# Side-chain swaps in a nanobody against an AtuA-like protein

The target was an AtuA-like ferredoxin-fold domain-containing protein from Micrococcales: MTTLGDLAHARAGDKGDTSILVVAPYELDDYARVDDVLRAERVAVHFGVDASHVTIHPVPRLGAFTVVVRARLDGGVTRSRAADPHGKTLSGHLLDLVVEG

The starting binder was a 125-residue nanobody: EVQLVESGGGVVQPGGSLRLSCAASGFTFDDYFMSWVRQAPGKGPEWVSSIIDSRGFTLYADSVKGRFTISRDNSKNTLYLQMNSLRPEDTALYYCARDNFEEFLETGEFSYDHSSQGTLVTVSS

The predicted pose of the binder on its target:
């Protein structure tokens, strides 16, 4: 089983009530594999939010992806207790996403 | 080279409206998140709004939500801010900025790698 964290690193922060994550594969050869996995519906299910609150923006010039996650009721996902139930940051949580190669 | 040139500032009464424009050149405009930032006299910069191009998702500071609308026209490389129901506390130098994702990935802090000079918006009765 390969996770996103095996292929990439990520960072997360907030703008207003919205979480912004940036995901960068360690190797550019894995860009397409990460692209296949970073889908709004998969990310939404993984974070427990509606898919309409998730946008994925590829940034090929930097070999990276931006993941935008809106939270409606409890502020940014990085400040939510649900986003840190096991001591993980939001980016650490995203990196647990399973890659099917 | 990257250039951002804003226009549309001026003096307006409380409750009035203004529309700011920001013309971009020297880079692939579609590839970047763009932001409006304001700075009131004697204060630090305050993020106002951002727009993500691929889906048109918009983000607003709580202080302007419901009153301001950010938009972009990628065919004209232009960013806009429609400001309605203006209040005296909206008085500030407004500038547009290009988000620096490379810096965010490296340090974890949001930053801008290019910004315009700014246009003054004054809201007074």
């Amino acid at each position: 089983m390969t996770t996103l964290g095996d292929l990439a690193h990520a960072r997360a922060g907030d703008k207003g009530d919205t979480s912004i994550l940036v995901v960068a594969p360690y190797e550019l050869d894995d860009y397409a594999r990460v692209d296949d996995v970073l889908r709004a519906e998969r990310v939404a299910v993984h974070f427990g939010v509606d898919a309409s609150h998730v946008t994925i923006h590829p940034v090929p010039r930097l070999g990276a992806f931006t993941v935008v996650v809106r939270a409606r009721l409890d502020g940014g996902v990085t400040r939510s207790r649900a986003a840190d139930p096991h001591g993980k940051t939001l980016s650490g949580h995203l990196l647990d996403l399973v890659v099917e190669g | 080279e990257v250039q951002l040139v804003e226009s549309g500032g001026g003096v307006v009464q409380p409750g009035g409206s203004l529309r700011l424009s920001c013309a971009a050149s020297g880079f692939t405009f579609d590839d970047y998140f763009m932001s409006w930032v304001r700075q009131a006299p004697g204060k630090g910069p305050e993020w106002v709004s951002s727009i993500i191009d691929s889906r048109g998702f918009t983000l607003y500071a709580d202080s302007v939500k419901g009153r301001f609308t950010i938009s972009r026209d990628n065919s004209k490389n232009t960013l806009y801010l429609q400001m309605n129901s203006l209040r005296p506390e909206d008085t500030a130098l407004y500038y547009c900025a290009r988000d620096n994702f490379e810096e965010f990935l490296e340090t974890g802090e949001f930053s801008y790698d290019h910004s315009s000079q700014g246009t003054l918006v004054t809201v007074s009765s």

The site lay mainly on the target's strands, where Ile20, Val22 and Val68 offered hydrophobic surface alongside the polar His57 and Thr66 and the stretch from His9 to Lys15. A helix contributed Pro60, Arg61 and Leu62.

Numbering is sequential along each chain and follows no antibody scheme. Each variant was built on and compared with the template, the best design so far. All structures and binding effects were computed, not measured.

## Variant 1: F33N

Phe33, in the binder's first complementarity-determining region (CDR1), rested on target Thr66. When F33N was introduced, predicted binding improved, and this variant became the template.

Asn33 made no steady contact, but binder Asp53 and Phe57 engaged target His57, while binder Asp99 lost its salt bridge to Lys15. The benefit may have come indirectly, from the neighboring CDR2 settling differently.

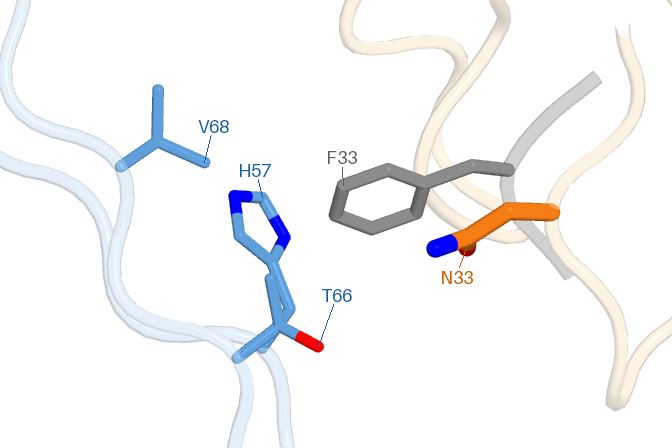
F33N is shown with the old side chain in gray, the new one in orange, and target His57, Thr66 and Val68 in blue. Throughout, dashed lines are the polar contacts of just the one model drawn; only those that persist from model to model count as bonds in the text.

## Variant 2: F110P

Phe110, in the binder's CDR3, lay across target Gly13, Asp14, Lys15 and Ile20. F110P was judged a loss for predicted binding, and the template was kept.

The variant could not be placed reliably on the target. Proline probably covered less of the strand than the aromatic ring had, and may also have constrained the loop.

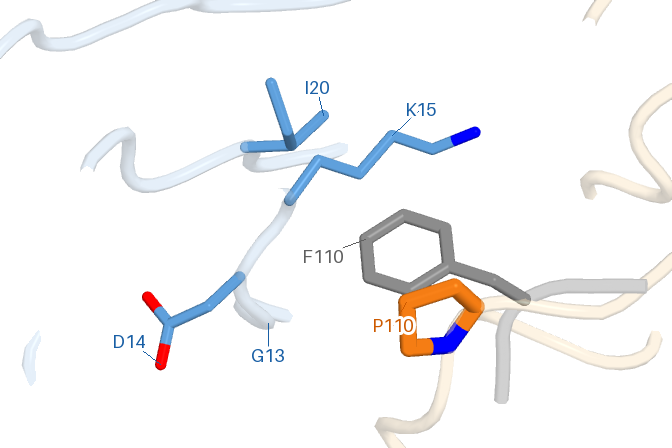
F110P is shown with target Gly13, Asp14, Lys15 and Ile20.

## Variant 3: S50R and F57R

In the binder's CDR2, Ser50 grazed target Lys15, while Phe57 contacted Thr55, His57, Val68 and Arg70. Together, S50R and F57R were a large loss for computed binding and were dropped.

No dependable pose emerged. Arginines near target Lys15 and Arg70 could have brought both repulsion and crowding, but their effects were not separated.

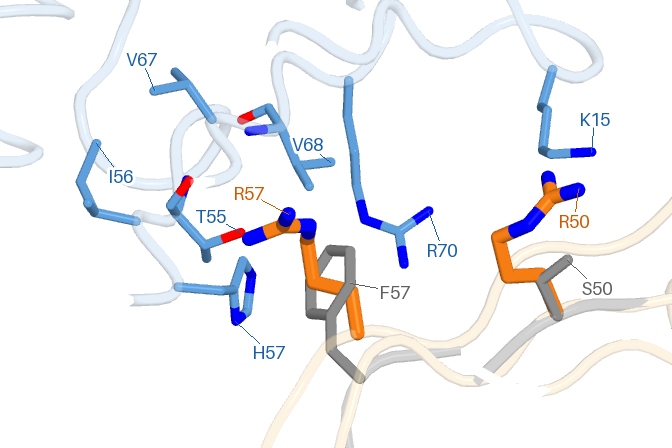
S50R and F57R are laid onto the template's pose near target Lys15, His57, Val68 and Arg70.

## Variant 4: D31E and F110Q

Binder Asp31, in CDR1, touched target Arg61, and Phe110 covered Gly13 through Lys15 and Ile20. The predicted effect of D31E with F110Q was to weaken binding, so neither was kept.

The new contacts were uncertain. Since D31E preserved its charge, trading a hydrophobic ring for a polar amide seemed the likelier cause.

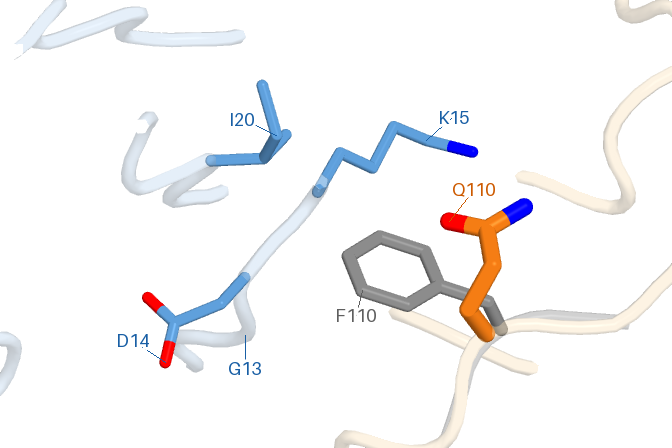
F110Q is shown beside target Gly13, Asp14, Lys15 and Ile20.

## Variant 5: L59D

Binder Leu59, at the end of CDR2, sat against target Thr18 and Ile20. Relative to the template, L59D was expected to bind far worse, and it was set aside.

Its position on the target was unresolved. Aspartate presumably removed hydrophobic contact and introduced a charge that was costly to shield from water.

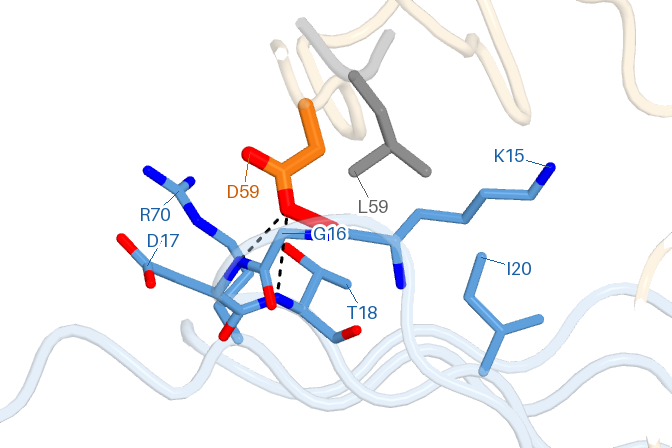
L59D is shown among target Lys15, Asp17, Thr18 and Ile20.

## Variant 6: I52L and F104Y

Ile52 in the binder's CDR2 touched target His57, and Phe104 in CDR3 fitted against Arg11, Ala12, Gly13, Ile20 and Val22. When I52L and F104Y were introduced, modelled binding weakened greatly, and the template stood.

No trustworthy complex resulted. Either the altered branching or the added hydroxyl might have disturbed a close fit.

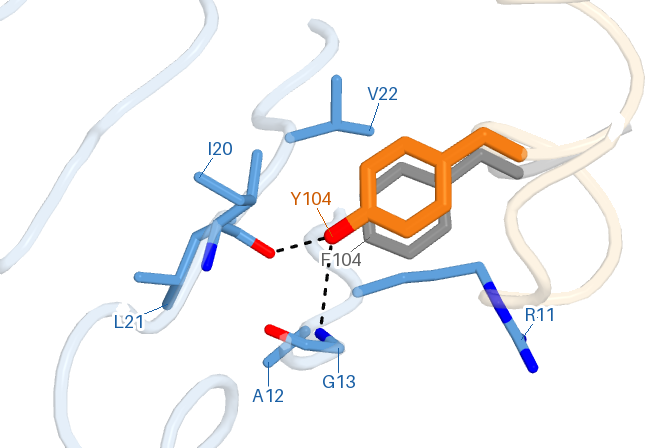
F104Y, one of the paired swaps, is shown with target Arg11 through Gly13, Ile20 and Val22.

## Variant 7: F104Y

Here only binder Phe104 changed, where it met target Arg11 through Gly13, Ile20 and Val22. F104Y amounted to a large predicted loss and was discarded.

The hydroxyl alone was enough to leave the pose uncertain. The ring probably occupied a snug spot with no room or partner for a polar group. The effect of I52L remained unknown.

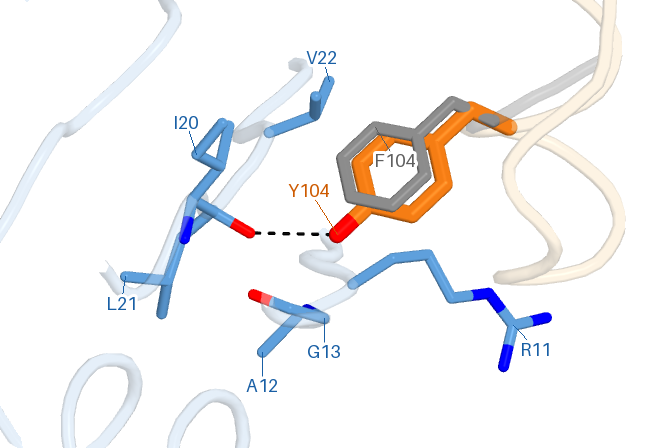
F104Y alone is shown with target Arg11 through Gly13 and Ile20 through Val22.

## Variant 8: F110V

Binder Phe110 spanned target Gly13 through Lys15 and reached Ile20. F110V was a large loss for modelled binding and was not retained.

Although valine is hydrophobic, the variant found no convincing placement. Together with proline and glutamine, it suggested that this position needed the reach and flat face of an aromatic ring.

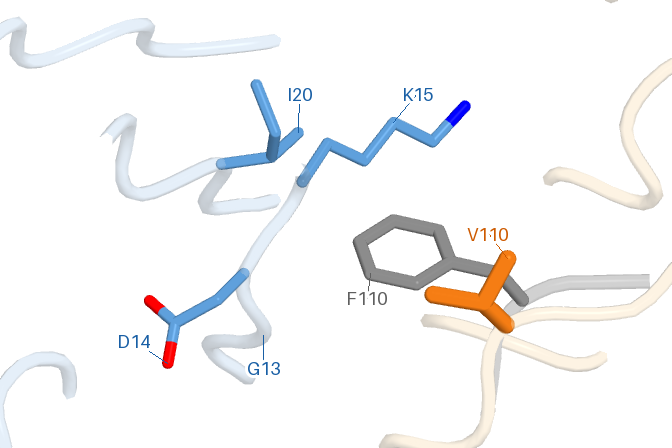
F110V is shown against target Gly13, Asp14, Lys15 and Ile20.

## Variant 9: R55Y and F104S

Binder Arg55, in CDR2, only brushed target Ile56 and His57, whereas Phe104 nestled among Arg11 through Gly13, Ile20 and Val22. What R55Y and F104S did to predicted binding was weaken it sharply, and both were dropped.

Contacts could not be assigned. Serine probably left the ring's space unfilled, although R55Y may have contributed.

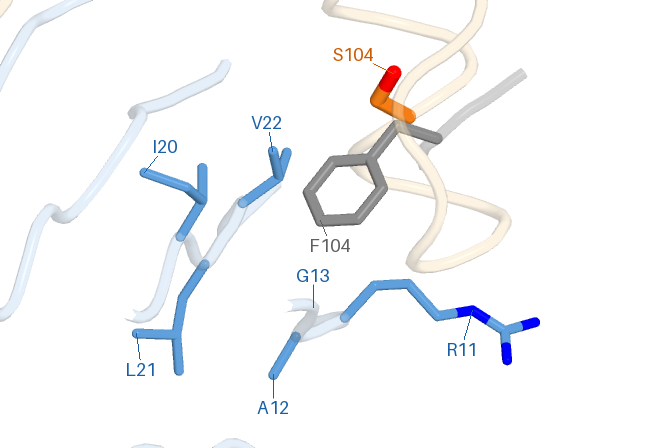
F104S is laid onto the template's pose near target Arg11 through Gly13, Ile20 and Val22.

## Variant 10: L59K

Binder Leu59, which contacted target Thr18 and Ile20, was given a positive charge. Compared with the template, L59K was predicted to bind far worse and was rejected.

The pose was again unreliable. With both charges disfavored, the position appeared to depend on leucine's nonpolar packing.

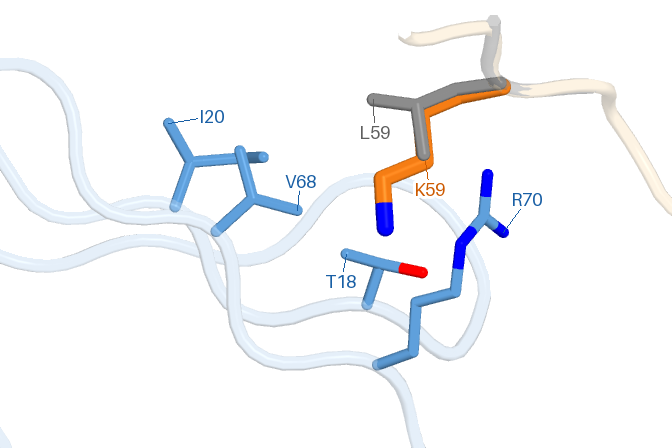
L59K is laid onto the template's pose beside target Thr18, Ile20, Val68 and Arg70.

## Variant 11: I52S and E106N

Binder Ile52 leaned on target His57, and Glu106 in CDR3 made a backbone hydrogen bond to Arg11. When I52S and E106N were introduced, computed binding fell steeply, so the template was unchanged.

No reliable structure explained the loss or singled out either swap. Asparagine could in principle keep the backbone bond, but removing a negative charge near target Arg11 may have mattered.

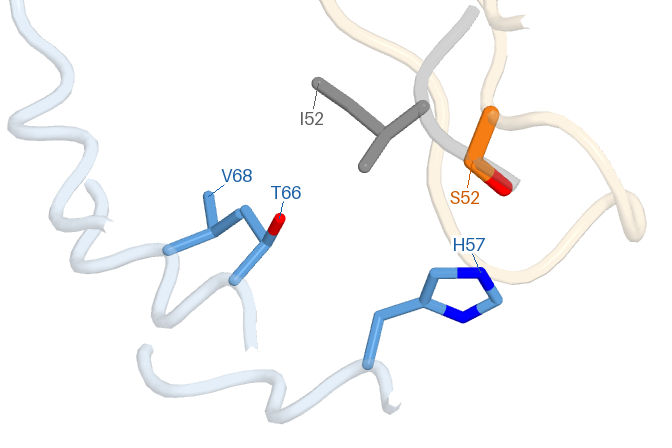
I52S is shown with target His57, Thr66 and Val68.

## Variant 12: Y32E

Tyr32, in the binder's CDR1, lay against target Arg61 and hydrogen-bonded to it. Y32E counted as a gain for predicted binding and joined F33N in the template.

Glu32 kept the packing and formed a salt bridge with Arg61, the likely source of the gain. Binder Ser50 also gained a hydrogen bond to target Lys15. These apparently outweighed some lost CDR3 packing and the approach of binder Arg98 to the like-charged Arg61.

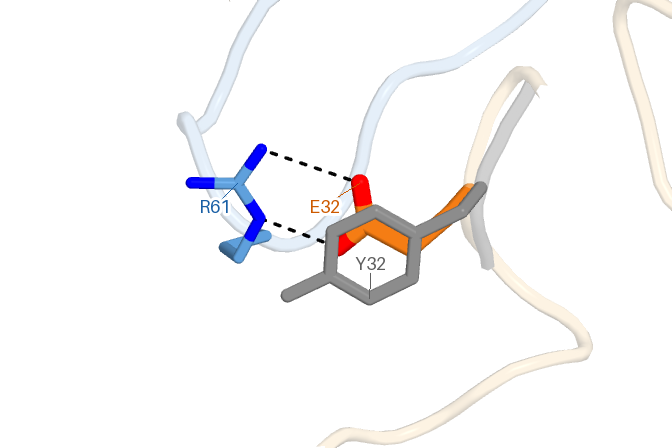
Y32E is shown beside target Arg61.

## Variant 13: N33W and I52S

Binder Asn33 scarcely reached target Thr66, while Ile52 rested on His57. N33W with I52S was a large gain for computed binding, and both entered the template.

Trp33 contacted target Ile20, His57, Thr66 and Val68 and hydrogen-bonded to Thr66, while Ser52 still touched His57. Binder Thr107 gained a backbone bond to Arg11. Tryptophan's broad ring and NH group plausibly suited this partly polar patch better than phenylalanine or asparagine had. Serine may have made room for it, but neither swap was tested alone.

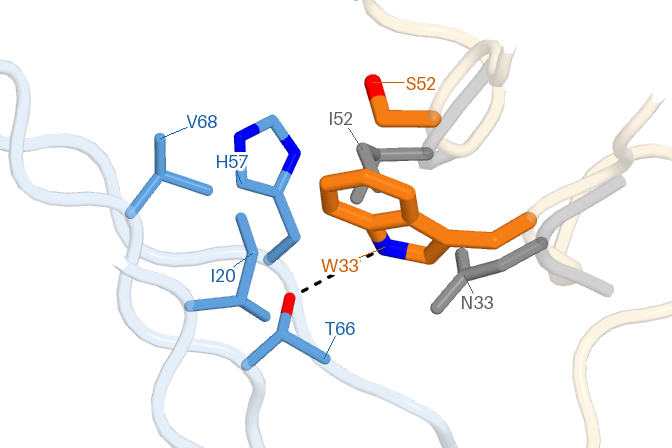
N33W and I52S are shown with target Ile20, His57, Thr66 and Val68.

## Variant 14: F57P

Binder Phe57 now contacted only target Val68. Relative to the template, F57P was expected to bind worse, and it was not kept.

Pro57 touched both His57 and Val68, but binder Trp33 and Arg55 lost contact with His57, and Arg55 lost its hydrogen bond to the backbone of target Ile56. Proline may have reshaped CDR2 at its neighbors' expense.

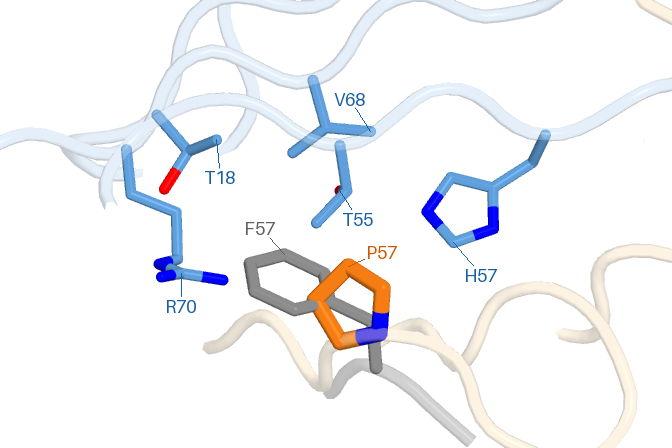
F57P is shown near target Thr55, His57, Val68 and Arg70.

## Variant 15: L105V and F110V

In the binder's CDR3, Leu105 touched target Ala10, Arg11 and Val22 and made a backbone bond to Arg11. Phe110 still covered Gly13 through Lys15 and Ile20. The effect of L105V with F110V was to weaken modelled binding severely, and the template stood.

No credible pose was found. F110V had been damaging in an earlier template and could have explained the loss, leaving the role of L105V open.

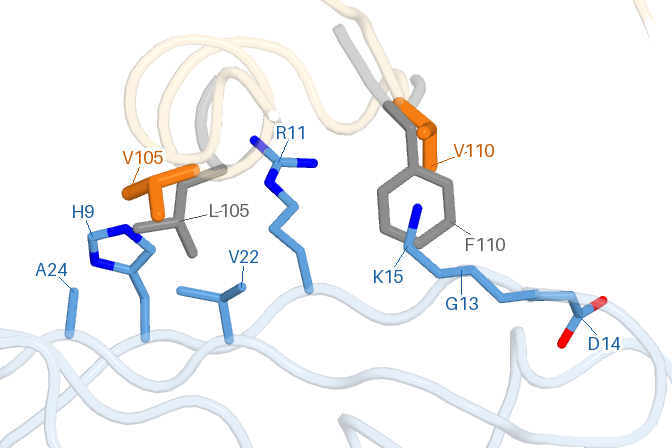
L105V and F110V are shown with target Arg11, Gly13 through Lys15 and Val22.

## Variant 16: F101I and T107G

Also in CDR3, Phe101 lay on target Val22 and Thr66, and Thr107 made a backbone bond to Arg11. When F101I and T107G were introduced, predicted binding weakened greatly, and both were discarded.

Ile101 touched target Val22 and Leu62, Gly107 hardly met Arg11, and binder Trp33 lost its Ile20 contact and Thr66 hydrogen bond. A smaller side chain and a more flexible backbone may together have loosened the interface.

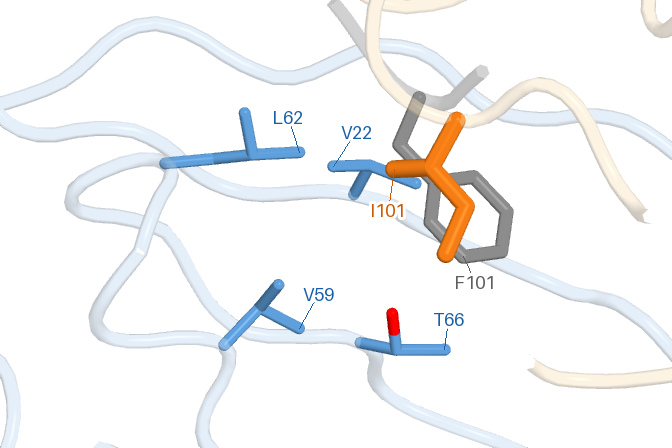
F101I is shown among target Val22, Val59, Leu62 and Thr66.

## Variant 17: S50Y

Binder Ser50 hydrogen-bonded to target Lys15. S50Y represented a large loss for predicted binding and was left out.

The variant could not be positioned with confidence. As with arginine earlier, the side chain was probably too bulky for this spot.

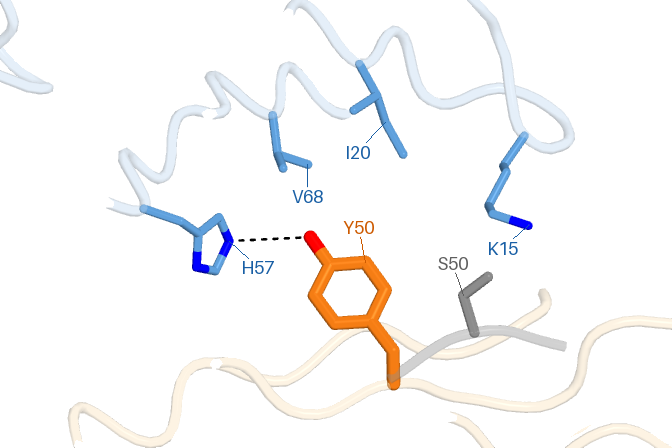
S50Y is shown with target Lys15, Ile20, His57 and Val68.

## What the target wanted

The best design carried Y32E, F33W (by way of Asn33) and I52S, and was predicted to bind far better than the start: EVQLVESGGGVVQPGGSLRLSCAASGFTFDDEWMSWVRQAPGKGPEWVSSISDSRGFTLYADSVKGRFTISRDNSKNTLYLQMNSLRPEDTALYYCARDNFEEFLETGEFSYDHSSQGTLVTVSS

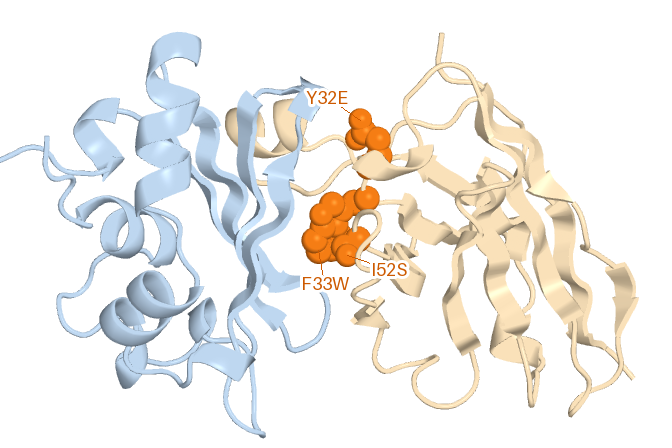
The final complex is shown with the target in pale blue, the binder in pale orange, and side chains that differ from the start as orange spheres.

The predictions favored a binder whose CDR3 laid Phe104 and Phe110 across the target strand around Gly13, with backbone bonds from positions 105 through 107 to target Arg11. They also favored nonpolar Leu59 against target Thr18, small, polar Ser50 beside Lys15, and acidic Glu32 facing Arg61. Binder Trp33 and Ser52, near target His57, were supported as a pair, as was keeping Phe101 and Thr107.

The predictions disfavored charge at binder position 59, bulk at 50, proline at 57, smaller nonaromatic residues at 110, and even one added hydroxyl on Phe104.